Student: What is the target?

Tutor: Part of SigA, an RNA polymerase sigma factor from Bacillaceae that helps recognize promoters.

Student: The target sequence is MFDTEEFYLKEVEKNKHLMHYEKLLIVLSKSGYSKAKFKLGQARQELVISITLEYLGSGLSFIDLINEANLGLMRGIEEINKLSDNDELDEHLKPFIHLSLQKALSHLKKQ

The starting minibinder is MSKALKKAYDNGVAEAEAIIAWNKKNGLSKETRNKILDVALERIEKKIEKVEEEDEEEEELEEEQ

Folding the sequences together gives this model.
Amino acid sequence: MFDTEEFYLKEVEKNKHLMHYEKLLIVLSKSGYSKAKFKLGQARQELVISITLEYLGSGLSFIDLINEANLGLMRGIEEINKLSDNDELDEHLKPFIHLSLQKALSHLKKQ
Amino acid sequence: MSKALKKAYDNGVAEAEAIIAWNKKNGLSKETRNKILDVALERIEKKIEKVEEEDEEEEELEEEQ
Repeated sequence: MFDTEEFYLKEVEKNKHLMHYEKLLIVLSKSGYSKAKFKLGQARQELVISITLEYLGSGLSFIDLINEANLGLMRGIEEINKLSDNDELDEHLKPFIHLSLQKALSHLKKQ
Repeated sequence: MSKALKKAYDNGVAEAEAIIAWNKKNGLSKETRNKILDVALERIEKKIEKVEEEDEEEEELEEEQ
């Protein structure tokens, strides 16, 4: 039996080097190149994890929270053209991730 | 990160920007633009990986001043 959390964390570690490609992936993503958008998402999983930790104990498992957070991440990446050169990528993405997590939890009673 | 590796990343960005500009000028279909960018990204990644390998070789030798 595979531990889904352990597998996810191993994949995050394998993709850690993609953070060095961040500027390249942003440029390509702004051109509409979907493969770069996907890779940018793979490069930003540390942000996803960081925010997800704020929602532990909410009624969803860690992996379910990760999945919902990634939907928000990808929505923010689809809006990448709104990110100027002076803006921080994390500050652009955070609202999208939080919104997706909050929407997913809206079906649950208050924790 | 070494100076050579940093330069390789910067060159990759510049190459991608040039190809994106060329695609726009030529009015290529989305499918053709993506195929060109698929090739470009793979080439850029391979160039960067080669520099990473060269840096690792230099570190093992601890030499070449």

Where do they meet?

Tutor: Two binder helices cover a mostly helical target site: His20, Tyr21 and Lys23 at one end, Leu24, Val27 and Leu28 in the middle, then Ser31, the loop residue Tyr33, and Lys39. All structures and binding effects here are computed, not measured. Each design is compared with the template, the best so far.

Student: What do Ile20Val and Asp38Gln do to the binder?

Tutor: They are predicted to weaken binding sharply, leaving no reliable pose. Ile20 rested on target Val27, Leu28 and Ser31, while Asp38 hydrogen-bonded to target Tyr33. Valine's shorter reach or the lost carboxylate could be responsible.

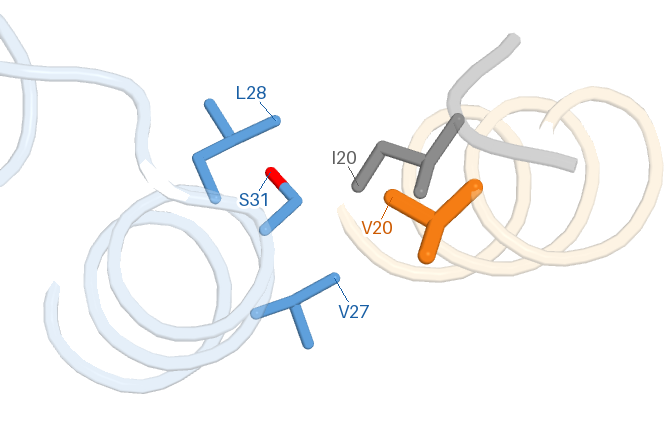
Ile20Val beside target Val27, Leu28 and Ser31, with the old side chain gray, the new orange and the target blue. In every panel, a dashed line is a polar contact in that particular model; the text goes by what most predictions agree on, which may be fewer bonds.

Student: And Asn34Asp with Glu45Met?

Tutor: The predicted effect is positive, making this the template. Asp34 settles against target Tyr33, which asparagine only grazed. Met45 gives up glutamate's salt bridge to target Lys39 but stays on Tyr21, whose ring may suit a nonpolar neighbor. Binder Asp38 gains a salt bridge to target Lys35, and binder Lys30 a hydrogen bond to target Gly32's backbone.

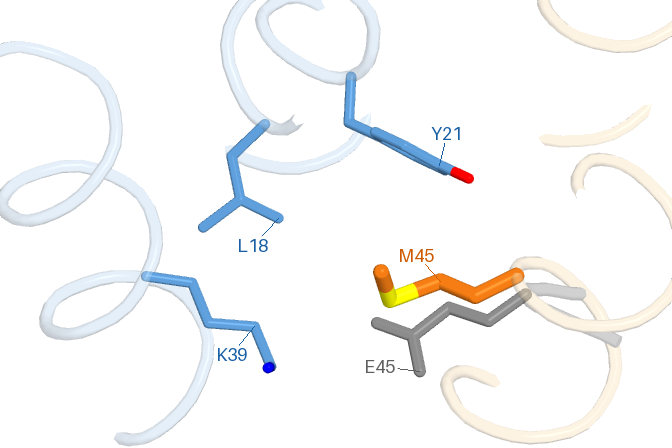
Glu45Met with target Leu18, Tyr21 and Lys39.

Student: How about Leu37Asn and Glu49Gln?

Tutor: That design is far less likely to bind, by the model. Leu37 lay against target Tyr33, and Glu49 skimmed target Tyr21. With no dependable new pose, the cause is unresolved.

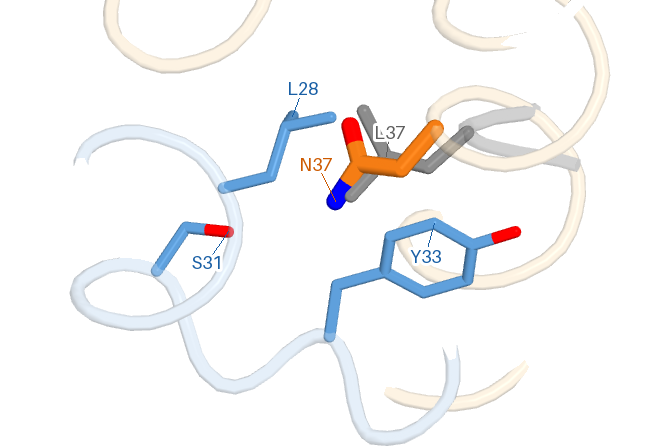
Leu37Asn with target Leu28, Ser31 and Tyr33.

Student: Leu41Arg plus Glu52Gln?

Tutor: The pair is predicted to diminish binding greatly, and its placement is uncertain. Glu52 hardly reached target Tyr21, but Leu41 packed against target Tyr33 and Lys39. Arginine there would bring positive charge near lysine, a plausible penalty.

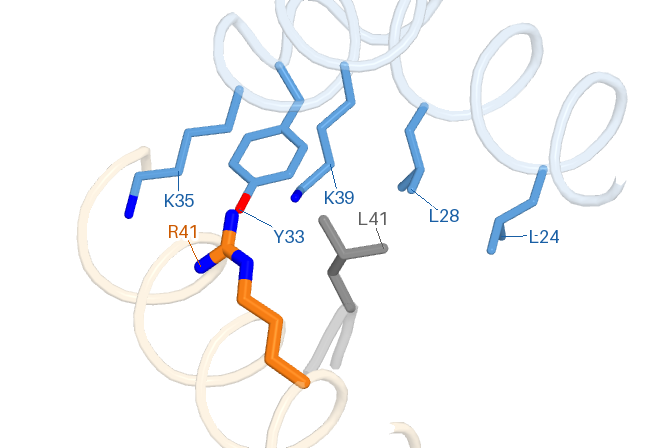
Leu41Arg, overlaid on the earlier pose, with target Leu24, Leu28, Tyr33, Lys35 and Lys39.

Student: What about Glu64Gly and Gln65Asn?

Tutor: Predicted binding is essentially unchanged, so the template stays. These terminal residues make no lasting target contact before or after.

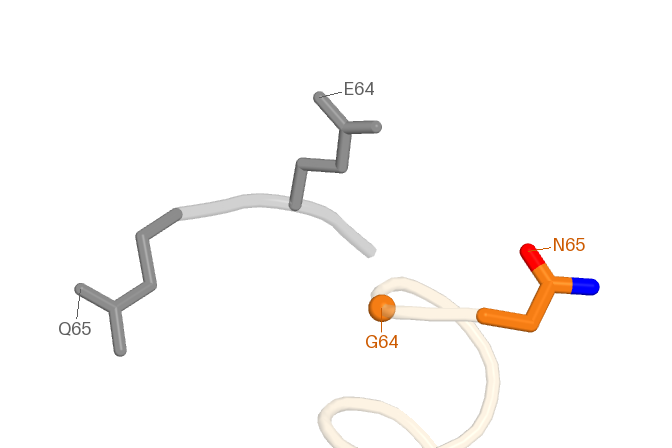
Glu64Gly and Gln65Asn, with the old binder overlaid on the new pose and no target residue nearby.

Student: Met1Val with Tyr9Phe?

Tutor: These are predicted to weaken binding. Val1 loses methionine's faint touch on target His20. In the first helix, Phe9 covers target His20 and Tyr21 as tyrosine did. The missing hydroxyl might matter, but the contacts offer no clear explanation.

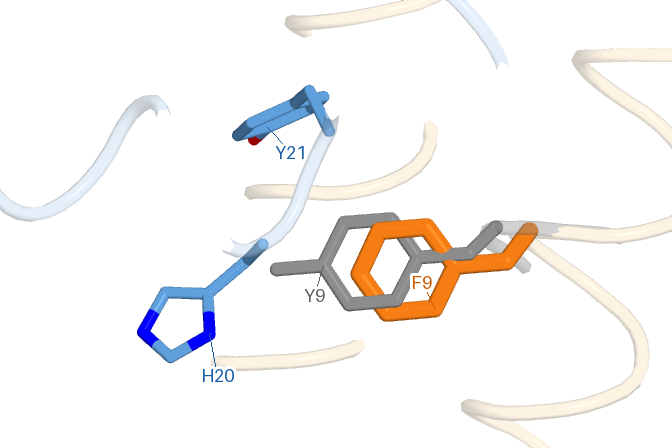
Tyr9Phe with target His20 and Tyr21.

Student: Suppose we combine Val13Thr, Leu37Phe, Met45Ile and Glu49Phe.

Tutor: The predicted effect is strongly negative, with no trustworthy pose. Threonine adds polarity where Val13 met target Lys23 and Leu24. The other mutations reshape the surfaces facing target Tyr33 and Tyr21, so none can be singled out.

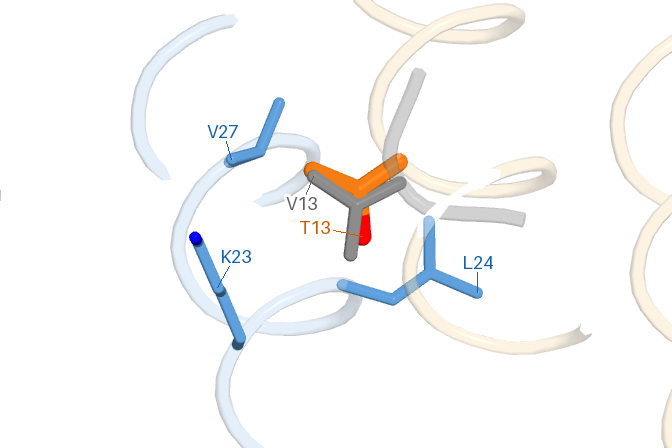
Val13Thr with target Lys23, Leu24 and Val27.

Student: And Leu41Phe with Met45Glu?

Tutor: Binding becomes less likely, by the model. Phe41 keeps target Lys39 and reaches Leu24, Leu25 and Leu28, but leaves Tyr33, to which binder Asp38 also loses its backbone hydrogen bond. Glu45 stays on target Tyr21 without recovering its salt bridge. Extra hydrophobic contact may not repay a looser hold on the loop.

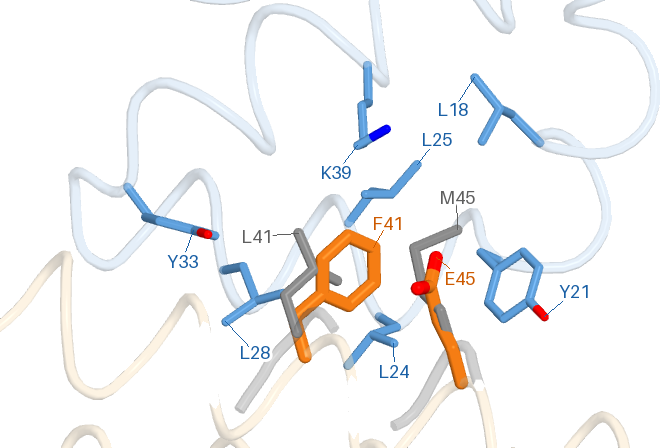
Leu41Phe and Met45Glu with target Tyr21, Leu24, Leu25, Leu28, Tyr33 and Lys39.

Student: Tyr9Asp and Glu49Tyr?

Tutor: They are predicted to diminish binding substantially. Short, charged Asp9 scarcely reaches target His20 and Tyr21, which the ring covered, and Tyr49 only brushes Tyr21, as glutamate did. A new hydrogen bond from binder Glu52 to target His20 apparently cannot compensate.

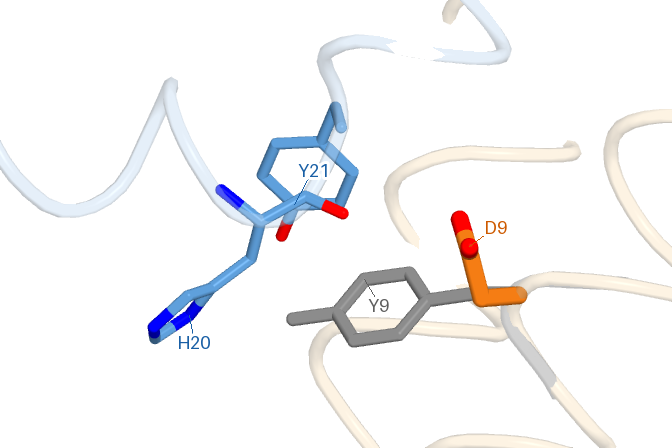
Tyr9Asp with target His20 and Tyr21.

Student: What happens with Tyr9Gln and Glu52Val?

Tutor: This pair is predicted to strengthen binding and becomes the template. Gln9 trades ring packing for a hydrogen bond to target His20's backbone; it is longer than aspartate and can donate one. Val52 packs against that histidine, where glutamate only grazed target Tyr21. Binder Met45 adds a backbone hydrogen bond with Tyr21. Either mutation could carry the gain.

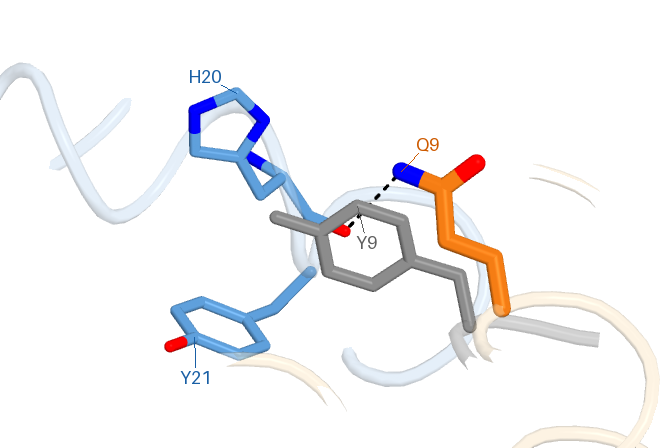
Tyr9Gln with target His20 and Tyr21.

Student: Leu37Ile with Asp38Glu?

Tutor: The predicted effect is negative. Ile37 retains leucine's contacts with target Leu28 and Tyr33. Glu38 keeps the salt bridge to target Lys35 but loses its hydrogen bonds and packing with Tyr33, suggesting that aspartate's length fits better. Binder Ala16 and Ile20 also slip off target Leu28, while Leu41 shifts there from Tyr33.

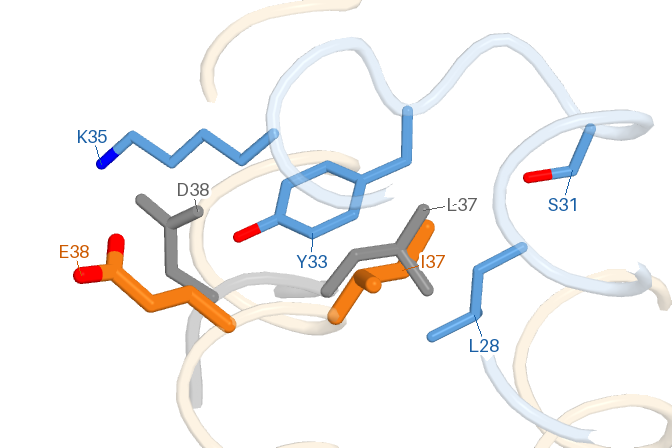
Leu37Ile and Asp38Glu with target Leu28, Ser31, Tyr33 and Lys35.

Student: How do Asp10Asn, Leu37Val, Met45Gly and Ile48Gln fare?

Tutor: By the model, binding is much less likely, and no convincing pose emerges. Asp10 only brushed target Lys23, but Leu37 met target Leu28 and Tyr33, and Met45 and Ile48 covered target Tyr21. Removing so much nonpolar surface probably hurts, and glycine can destabilize a helix.

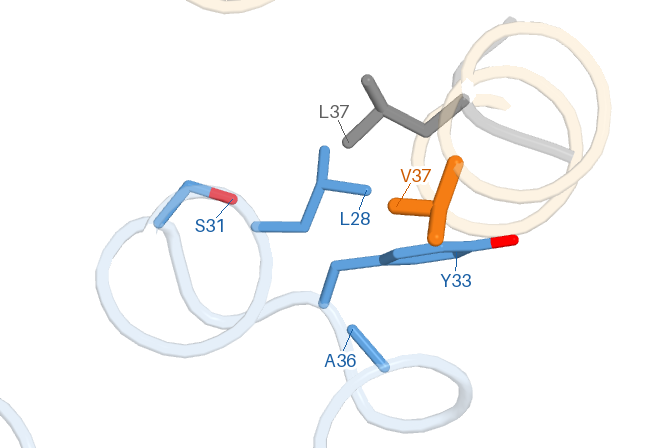
Leu37Val, overlaid on the earlier pose, with target Leu28, Ser31, Tyr33 and Ala36.

Student: Leu5Phe, Asp34Arg, Leu41Phe and Ile48Val?

Tutor: Together they are predicted to weaken binding severely. Phe5 gains packing on target His20, Val48 keeps target Tyr21, and Phe41 exchanges target Leu24 for Leu25 and Leu28. However, Arg34 largely leaves target Tyr33, binder Lys30 loses its bond to target Gly32, and binder Ile20 and Leu37 release target Leu28. Those losses seem to outweigh new contacts from binder Gln9 and Asp10 to target Lys23.

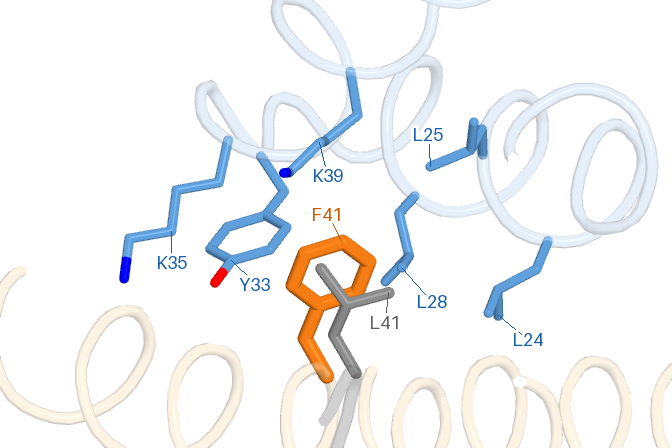
Leu41Phe with target Leu24, Leu25, Leu28, Tyr33, Lys35 and Lys39.

Student: Ala14Lys, Trp22Glu, Glu42Pro and Glu49Gln?

Tutor: These are predicted to boost binding, and all enter the template. Gln49 hydrogen-bonds to target Tyr21, which glutamate merely skimmed, and binder Leu41 gains target Leu28. The other mutated positions have no steady target contact before or after, but could act through the fold. Glu49Gln also accompanied Leu37Asn in a poor design, so it guarantees nothing.

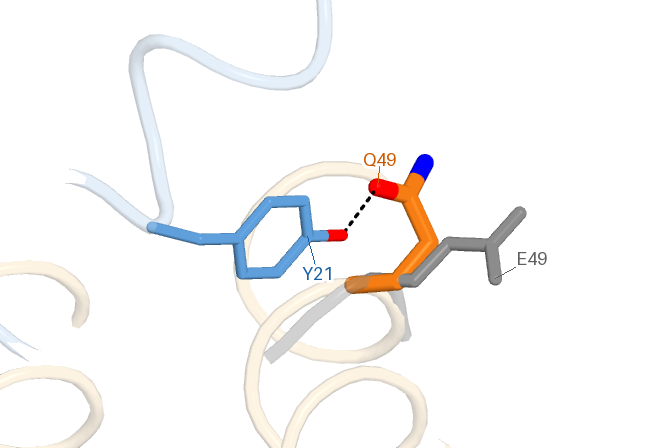
Glu49Gln with target Tyr21.

Student: What about Leu5Phe with Leu37Glu?

Tutor: This design is less likely to bind, by the model. Phe5 again packs on target His20. Glu37 keeps target Leu28 and Tyr33, swapping a backbone hydrogen bond with Tyr33 for a bond to Ser31. Binder Val13 loses target Leu24, and binder Asp34 loses Tyr33. Charge beside these nonpolar surfaces may be costly.

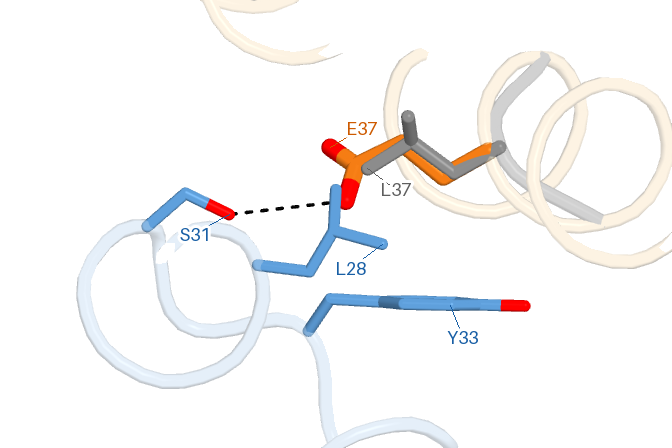
Leu37Glu with target Leu28, Ser31 and Tyr33.

Student: Met45Arg and Gln49Met?

Tutor: They are predicted to diminish binding. Arg45 still lies on target Tyr21, but Met49 cannot replace glutamine's hydrogen bond to it. Farther away, binder Ala16 loses target Leu28, and binder Asp38 its backbone bond with target Tyr33, suggesting a shift across the interface.

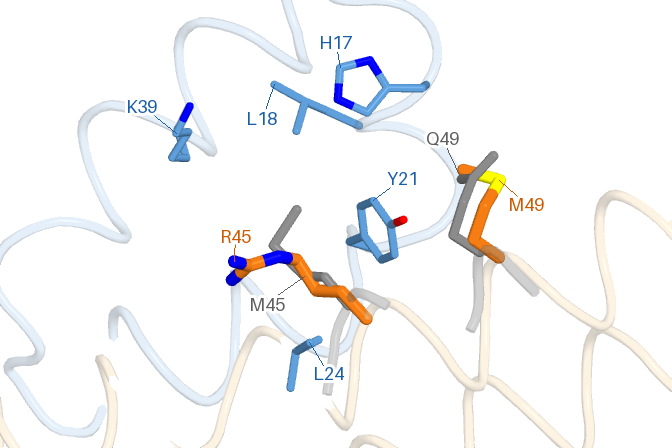
Met45Arg and Gln49Met with target His17, Leu18, Tyr21, Leu24 and Lys39.

Student: And Arg33Ser with Leu37Asn?

Tutor: The predicted effect is about neutral, and the template stands. Binder position 33 has no steady target contact either way. Asn37 still packs on target Tyr33, but loses its backbone bond and target Leu28. Binder Ile20 and Leu41 gain target Val27 and Leu25, respectively, perhaps compensating. Given its earlier showing, tolerance for Asn37 seems to depend on the surrounding sequence.

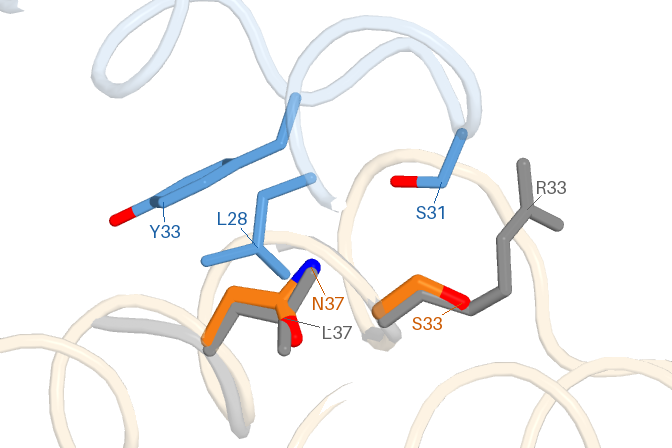
Leu37Asn and Arg33Ser with target Leu28, Ser31 and Tyr33.

Student: Which design is best overall?

Tutor: The current template, with a confidently modelled interface and far stronger predicted binding than the start. It carries Tyr9Gln, Ala14Lys, Trp22Glu, Asn34Asp, Glu42Pro, Glu45Met, Glu49Gln and Glu52Val.

Its sequence is MSKALKKAQDNGVKEAEAIIAENKKNGLSKETRDKILDVALPRIMKKIQKVVEEDEEEEELEEEQ

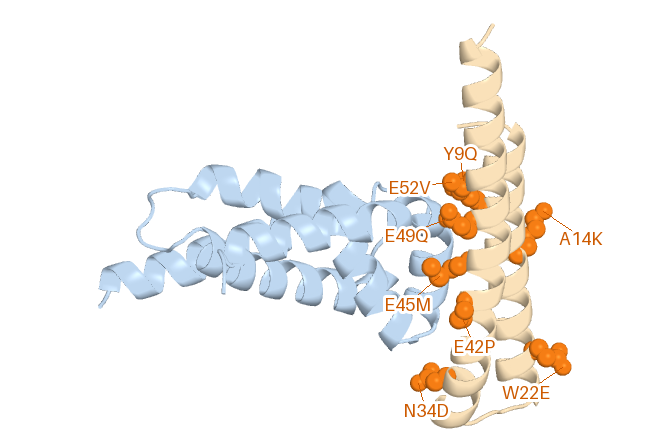
The final complex, with the target pale blue, the binder pale orange and mutated side chains as orange spheres.

Student: So what does this target want from a binder?

Tutor: The predictions favor a nonpolar center with well-placed polar groups at both ends, although the mutations came in groups and individual roles are inferred. Binder Val13, Ala16, Ile20, Leu41 and Ile44 cover the patch around target Leu24 and Leu28, joined by Leu37, where asparagine can be tolerated.

At the target's loop, they favor short acidic side chains: binder Asp34 against Tyr33, and Asp38 bonding to both Tyr33 and Lys35, with binder Lys30 reaching the backbone of target Gly32. Around target His20 and Tyr21, they favor nonpolar Met45, Ile48 and Val52, flanked by hydrogen-bonding glutamines at binder positions 9 and 49.

They argue against lengthening Asp38, placing arginine or phenylalanine at 41, putting charge at 9, 37 or 45, and trimming the nonpolar side chains that cover target Leu28 and Tyr21.